Designing a minibinder against a LiaF-like domain protein

The target is the cell wall-active antibiotics response LiaF-like C-terminal domain-containing protein from Sphaerimonospora thailandensis.

Target sequence: MNGIPKKTGRFVWHPVGAVQIGDYAVSVGEGRLDLSDLALGPGARVRFNASVSVGQLTVIVPATARVEVHGYARLGEVKIGHRVEDGTGVRFDRVLEPEVTGTSDAPTIELHVRAGIGDVEVRPAA

Starting minibinder: NPNETEEEREFRKRVLRAVVNRLPRKAQAPFALLENYGEVEFTEEDDRELEEMRREFPGEIRRARREVIREVARALQ

In silico complex, binder last:
Amino acid sequence: MNGIPKKTGRFVWHPVGAVQIGDYAVSVGEGRLDLSDLALGPGARVRFNASVSVGQLTVIVPATARVEVHGYARLGEVKIGHRVEDGTGVRFDRVLEPEVTGTSDAPTIELHVRAGIGDVEVRPAA
Amino acid sequence: NPNETEEEREFRKRVLRAVVNRLPRKAQAPFALLENYGEVEFTEEDDRELEEMRREFPGEIRRARREVIREVARALQ
């Protein structure tokens, strides 16, 4: 009856095109933003904002894109690639380069990830 | 959290309150503010207060983080 609020739960998002670029938020729970199939043209630049107030957030980024990650956690952990920072008021900014050679006009994803209490992970697709 | 409804905020606060209630009694009063720490915007005073709690109760802050994860999992069943 008075059920779980809408942004509470386990969410998985798979944006593939331009109309799905934007903001993704979880109030309480777990979020997974899978950008591995996002269609981006050469030299394109797009911005994603993803957040979780309480819980965990994972963002999977395509290996073919340059990803500018701006990570923040009020209390918890921010992991970007193989680097991790944890504590209180964590700010952790990092650029993930594309894994393929000769990608000087690779698309760029500007990625802002935030957690209130909890963990954020940003990792490349396998 | 942008666009969080009042209902969503109240549920989040209830989850955090349950976490605080599971901490040792001496940590419950200092950690009562966790109820509001689900927001990604904190004041400078909130940040200072959280750092003091972390310094004084390092094990309890780590336990609170794990209990949040457990409460979220329980709430989603």

Nothing here is measured: every structure and every outcome is a computed prediction.

The first candidate carries A73I, and predicted binding is diminished by it. The binder's Ala73, in its third helix, only grazes target Arg10, and with isoleucine there the binder can no longer be placed confidently on the target. So faint a starting contact does not explain the loss. The starting design stays.

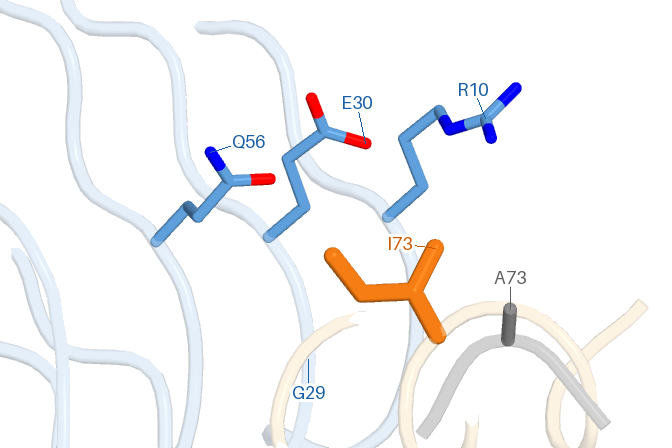
A73I near target Arg10, Gly29, Glu30 and Gln56, with the old side chain in gray, the new one in orange and target residues in blue. Only one of the repeated predictions is pictured each time, with dashes for its possible hydrogen bonds; a bond that most other predictions lack is treated as absent in the text.

Introducing I61Y is expected to lower binding sharply. Ile61, also in the binder's third helix, rests against target Leu75, while the tyrosine candidate has no reliable bound arrangement. Isoleucine and leucine make a natural nonpolar pair, and a longer ring with a polar tip may not fit in the same space. Ile61 is kept.

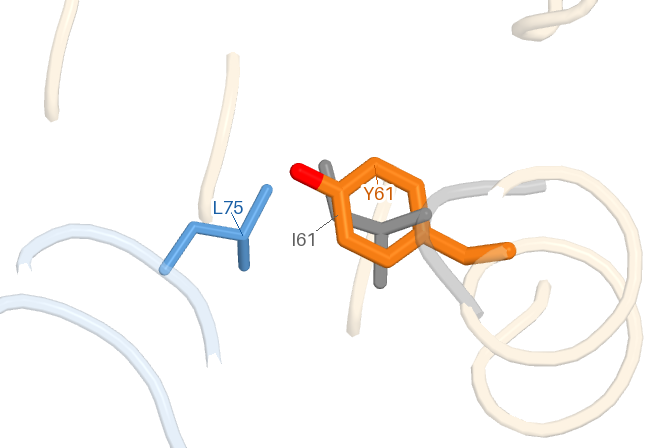
I61Y beside target Leu75, with the variant laid onto the earlier design's pose.

When you put E8R into the binder, modelled affinity falls. Glu8, in the first helix, lies against target Pro5 and Lys7, forming a salt bridge with that lysine and a hydrogen bond to its backbone. With arginine, the docking becomes uncertain. A positive charge next to a lysine is a plausible cause, and the swap is dropped.

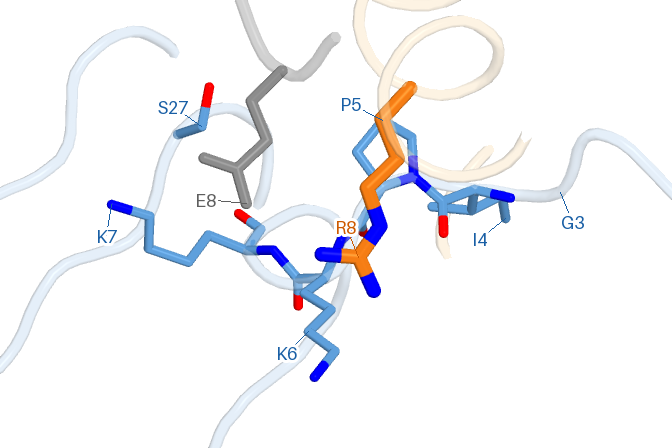
E8R overlaid on the earlier pose, among target residues including Pro5, Lys6, Lys7 and Ser27.

The thing to know about G38V is that it weakens the predicted interaction. Gly38 sits in a binder loop, just brushing target Ser53, Val54, Gly116 and Ile117, and valine leaves no convincing complex. Glycine takes little room and permits backbone angles that valine resists, so either crowding or loop strain could be responsible. The glycine stays.

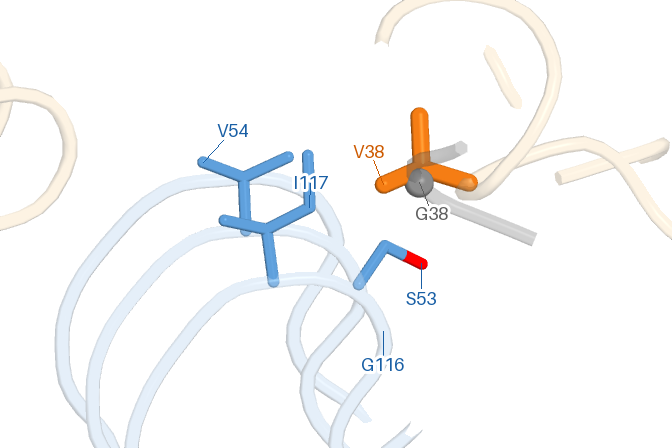
G38V near target Ser53, Val54, Gly116 and Ile117.

After V68Y, computed affinity is much lower. The binder's Val68 makes a compact nonpolar contact from the third helix to target Val54, whereas the tyrosine version cannot be positioned with confidence. The ring is probably too bulky for this spot. The starting sequence is still the best design so far.

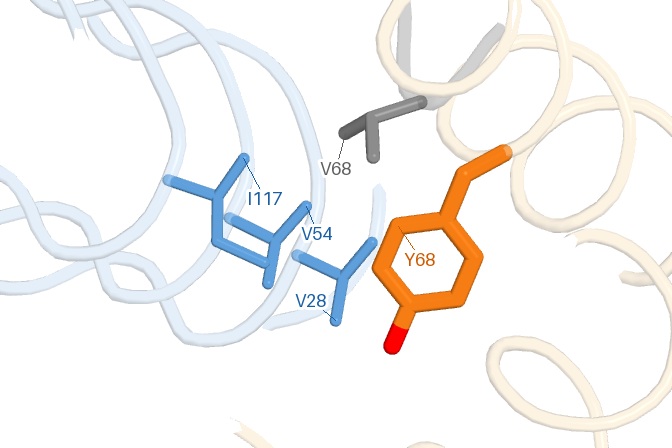
V68Y with target Val28, Val54 and Ile117.

Should P58K be made, recognition of the target is predicted to improve greatly. Pro58 has no lasting contact with the target, but lysine forms a salt bridge with target Asp86. Removing a proline may also steady the third helix, and this swap cannot separate the two effects.

Elsewhere, binder Phe11, Phe31 and Glu51 gain packing against target Ile4, Leu75 and Thr88, respectively. Binder Arg12 lets go of target Val28, and binder Leu76 of target Thr8 and Gly9. P58K is carried forward.

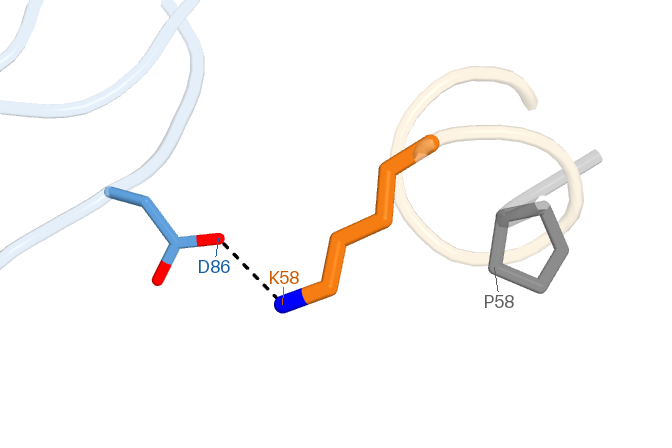
P58K and target Asp86, with the old binder laid onto the new pose.

Here F11S is examined, and predicted binding is greatly diminished. From the binder's first helix, Phe11 nestles among target Ile4, Pro5, Thr8 and Val28. The serine candidate gives no trustworthy placement, most likely because a small polar side chain cannot cover that largely nonpolar patch. Phe11 is retained.

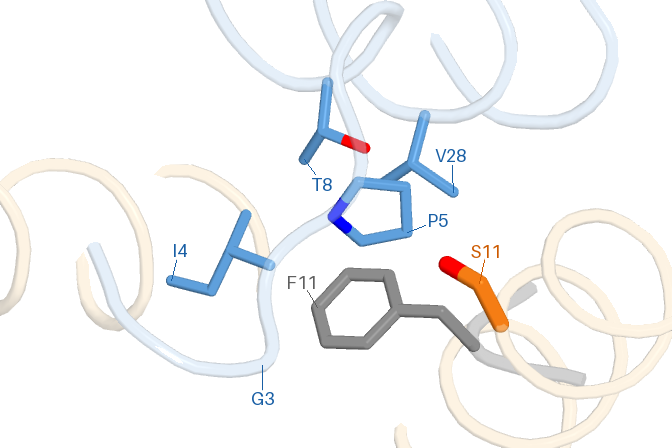
F11S overlaid on the earlier pose, with target Gly3, Ile4, Pro5, Thr8 and Val28.

Introducing F42S lowers modelled binding by a wide margin. Phe42, in a binder loop, leans on target Arg74, while serine holds on to nothing. An aromatic ring offers arginine a broad face to lie against, which serine presumably cannot replace.

The changes spread: binder Glu4 loses its hydrogen bond to target Ser27, binder Glu51 stops packing against target Thr88, and target Thr8 trades binder Phe11 for Leu76. The swap is set aside.

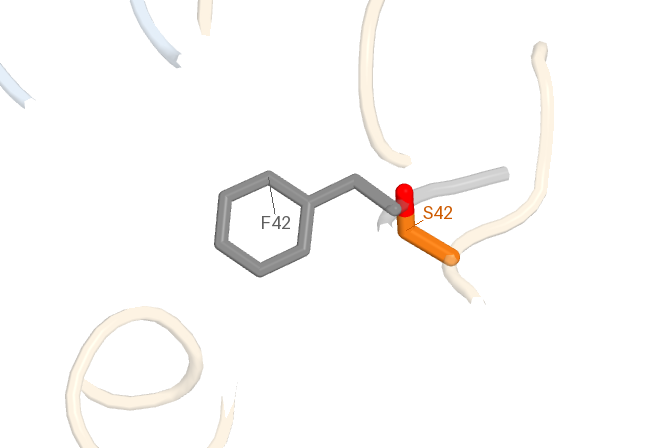
F42S, with the old binder laid onto the new pose and no target residue near enough to draw.

When you put A73I into the binder that now carries P58K, predicted affinity rises. Alanine has no steady partner in this design, while isoleucine reaches target Gly9 and Glu30. The same swap hurt the starting design, so perhaps the extra packing surface pays only once P58K has settled the helix. The best design so far now holds both swaps.

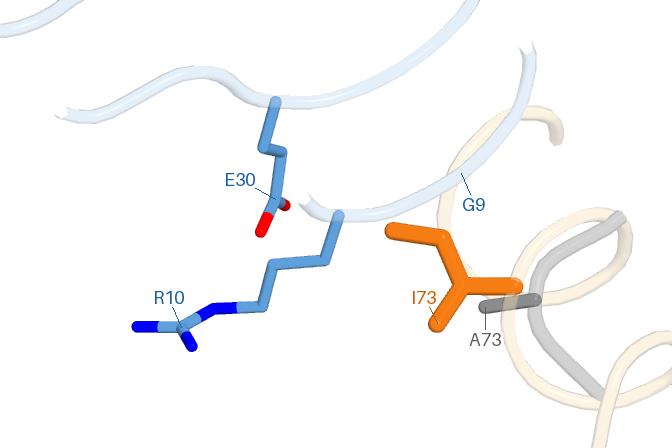
A73I with target Gly9, Arg10 and Glu30.

The thing to know about Y37W is that it leaves the computed interaction about where it was. The binder's loop residue Tyr37 lies against target Arg74, Gly116 and Ile117. Tryptophan keeps those partners and adds target Ser53, but either ring seems to cover the surface adequately. Tyrosine stays.

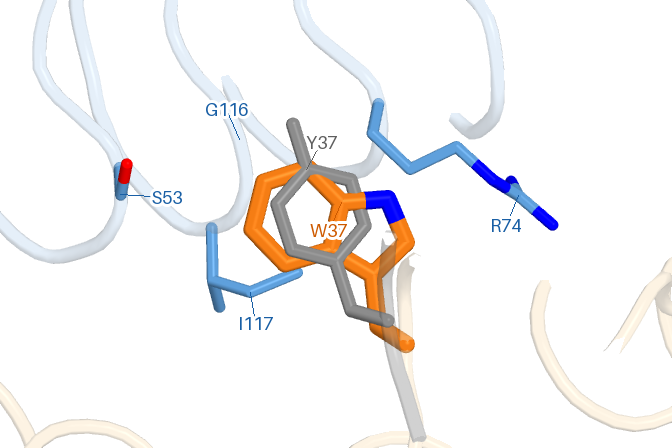
Y37W with target Ser53, Arg74, Gly116 and Ile117.

After E4Q, expected affinity is far lower. Glu4, in the binder's opening loop, hydrogen bonds to target Ser27. Glutamine makes no stable contact, and the binder shifts. Its Asn3 and Glu8 lose contacts with target Lys7, and its Phe11 leaves target Ile4, while its Glu8, Phe11 and Arg12 pick up target Ser27, Val54 and Ile117, respectively.

Glutamine can hydrogen bond too, so the lost charge or the rearrangement may matter more than that bond, though the contacts do not settle it. Glu4 is kept.

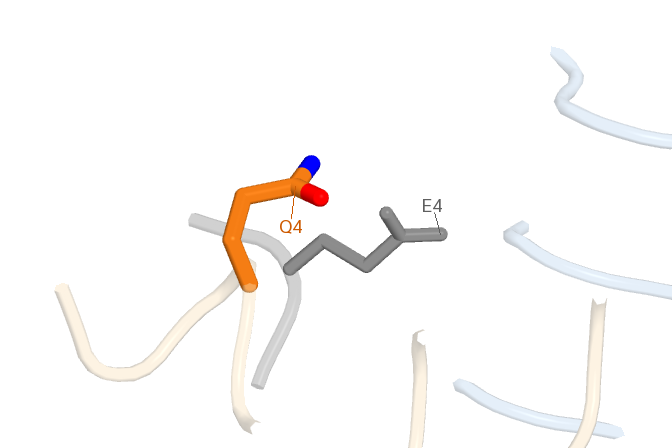
E4Q, with the old binder placed on the new pose and no target residue within drawing range.

Should R54Y be made, modelled recognition improves. Arg54, in the binder's third helix, touches target Leu75, Asp86 and Gly87 and forms a salt bridge with the aspartate. Tyrosine keeps those neighbors, adds target Gly76 and exchanges the salt bridge for a hydrogen bond.

A flat ring probably suits the backbone left exposed by these glycines, and binder Lys58 still balances the aspartate's charge. The gain comes even though binder Glu4 loses its hydrogen bond to target Ser27. R54Y joins the best design so far.

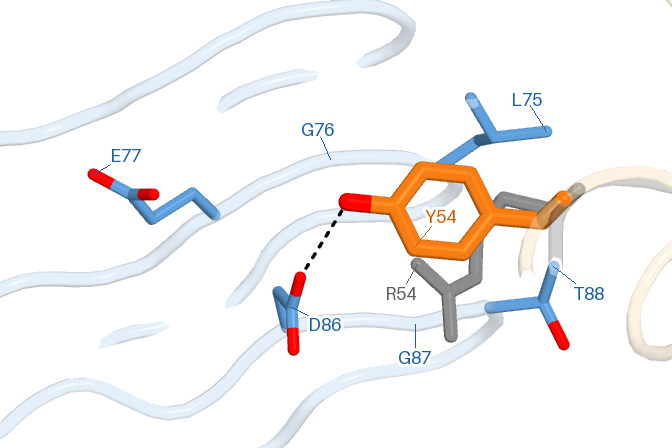
R54Y among target Leu75, Gly76, Glu77, Asp86, Gly87 and Thr88.

Here Y37W is examined with Tyr54 in place, and predicted binding is essentially unaffected. Binder Tyr37 now contacts target Arg74 and Gly116, and tryptophan extends that to Ser53 and Ile117, while binder Arg65 slips off target Val54. Touching more of the target again brings no clear benefit, so the swap is not adopted.

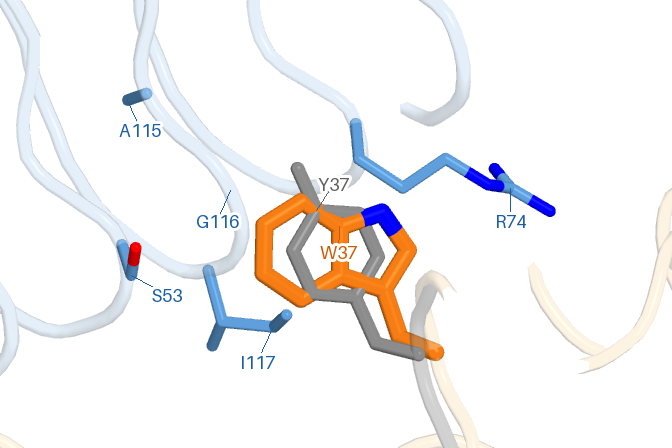
Y37W beside target Ser53, Arg74, Ala115, Gly116 and Ile117.

Introducing N3G is expected to leave binding roughly intact. Asn3, in the binder's opening loop, has a backbone hydrogen bond with target Lys7, which glycine merely skims. That bond appears to contribute little, and with nothing gained the asparagine remains.

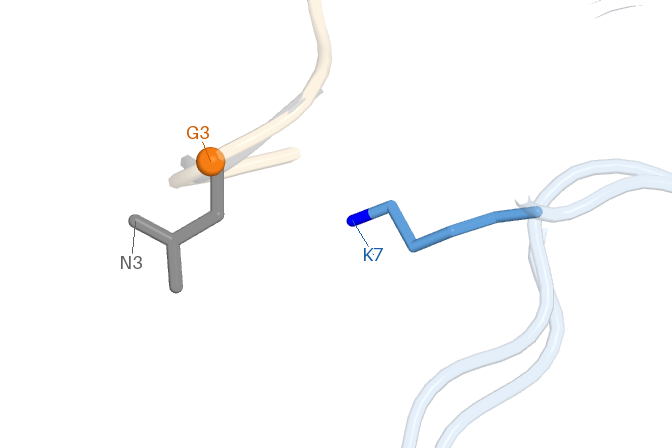
N3G next to target Lys7.

When you put R65K into the binder, computed affinity more or less holds. Arg65, in the third helix, lies along target Val54, Gly55 and Gly118 and forms a salt bridge with Asp119. Lysine keeps only the Gly118 contact and the bridge, suggesting that charge matters most here. Meanwhile binder Phe31 moves from target Leu75 to Ile117, and binder Ile69 meets target Glu30. Arginine stays.

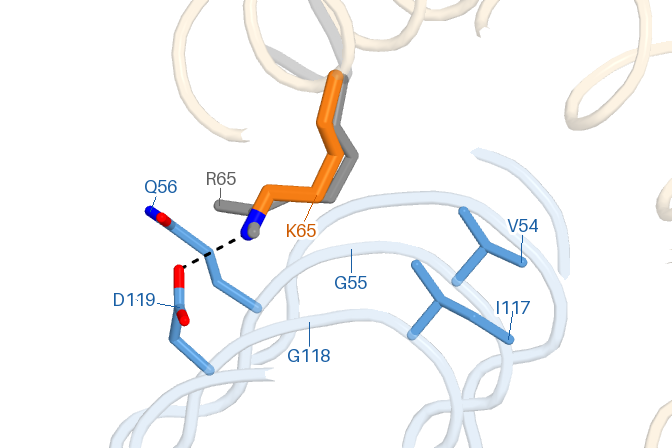
R65K with target residues including Val54, Gly55, Gly118 and Asp119.

The thing to know about E8Y is that it barely alters the predicted interaction. In the best design so far, Glu8 rests against target Pro5, Lys7 and Ser27 without its original salt bridge. Tyrosine instead sits against target Pro5 and Lys6 and hydrogen bonds to the Lys6 backbone. Binder Ile69 gains target Glu30, and binder Arg65 loses target Val54. A negative charge seems dispensable here, but the swap offers no advantage and is left out.

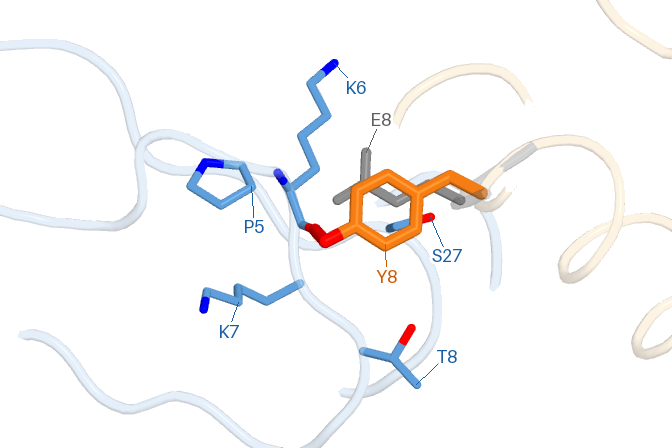
E8Y with target Pro5, Lys6, Lys7, Thr8 and Ser27.

The best design overall combines R54Y, P58K and A73I. It is predicted to bind far better than the start, and its interface is modelled with confidence.

Final sequence: NPNETEEEREFRKRVLRAVVNRLPRKAQAPFALLENYGEVEFTEEDDRELEEMYREFKGEIRRARREVIREVIRALQ

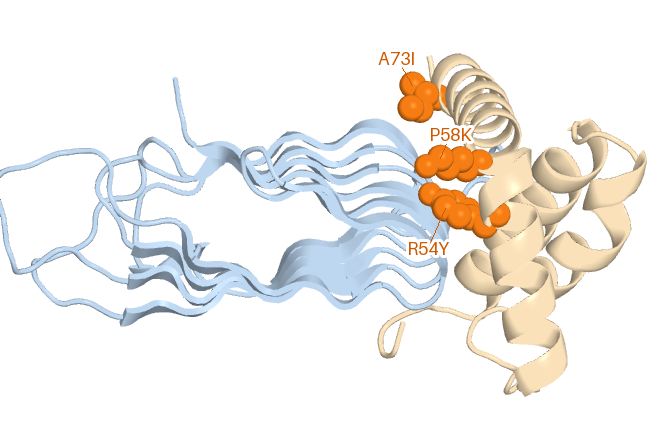
The whole final complex, with the target in pale blue, the binder in pale orange and the side chains from R54Y, P58K and A73I as orange spheres.

For this target, the predictions favor a third helix that meets acidic residues with positive ones: lysine at binder position 58 for target Asp86, and arginine or lysine at 65 for target Asp119. Binder Arg62 and Arg66 also pair with Asp119, though neither is tested by a swap. On the same helix they favor tyrosine at 54, the aliphatic Ile61 and Val68, and isoleucine at 73 once Lys58 is present.

They also favor aromatic rings elsewhere on the binder: Phe11 for the target's patch around Pro5 and Val28, and Phe42 plus tyrosine or tryptophan at 37 for target Arg74. Binder position 3 tolerates glycine and position 8 tolerates tyrosine. The predictions argue against serine at 11 or 42, tyrosine at 61 or 68, arginine at 8, valine in place of Gly38, and glutamine in place of Glu4.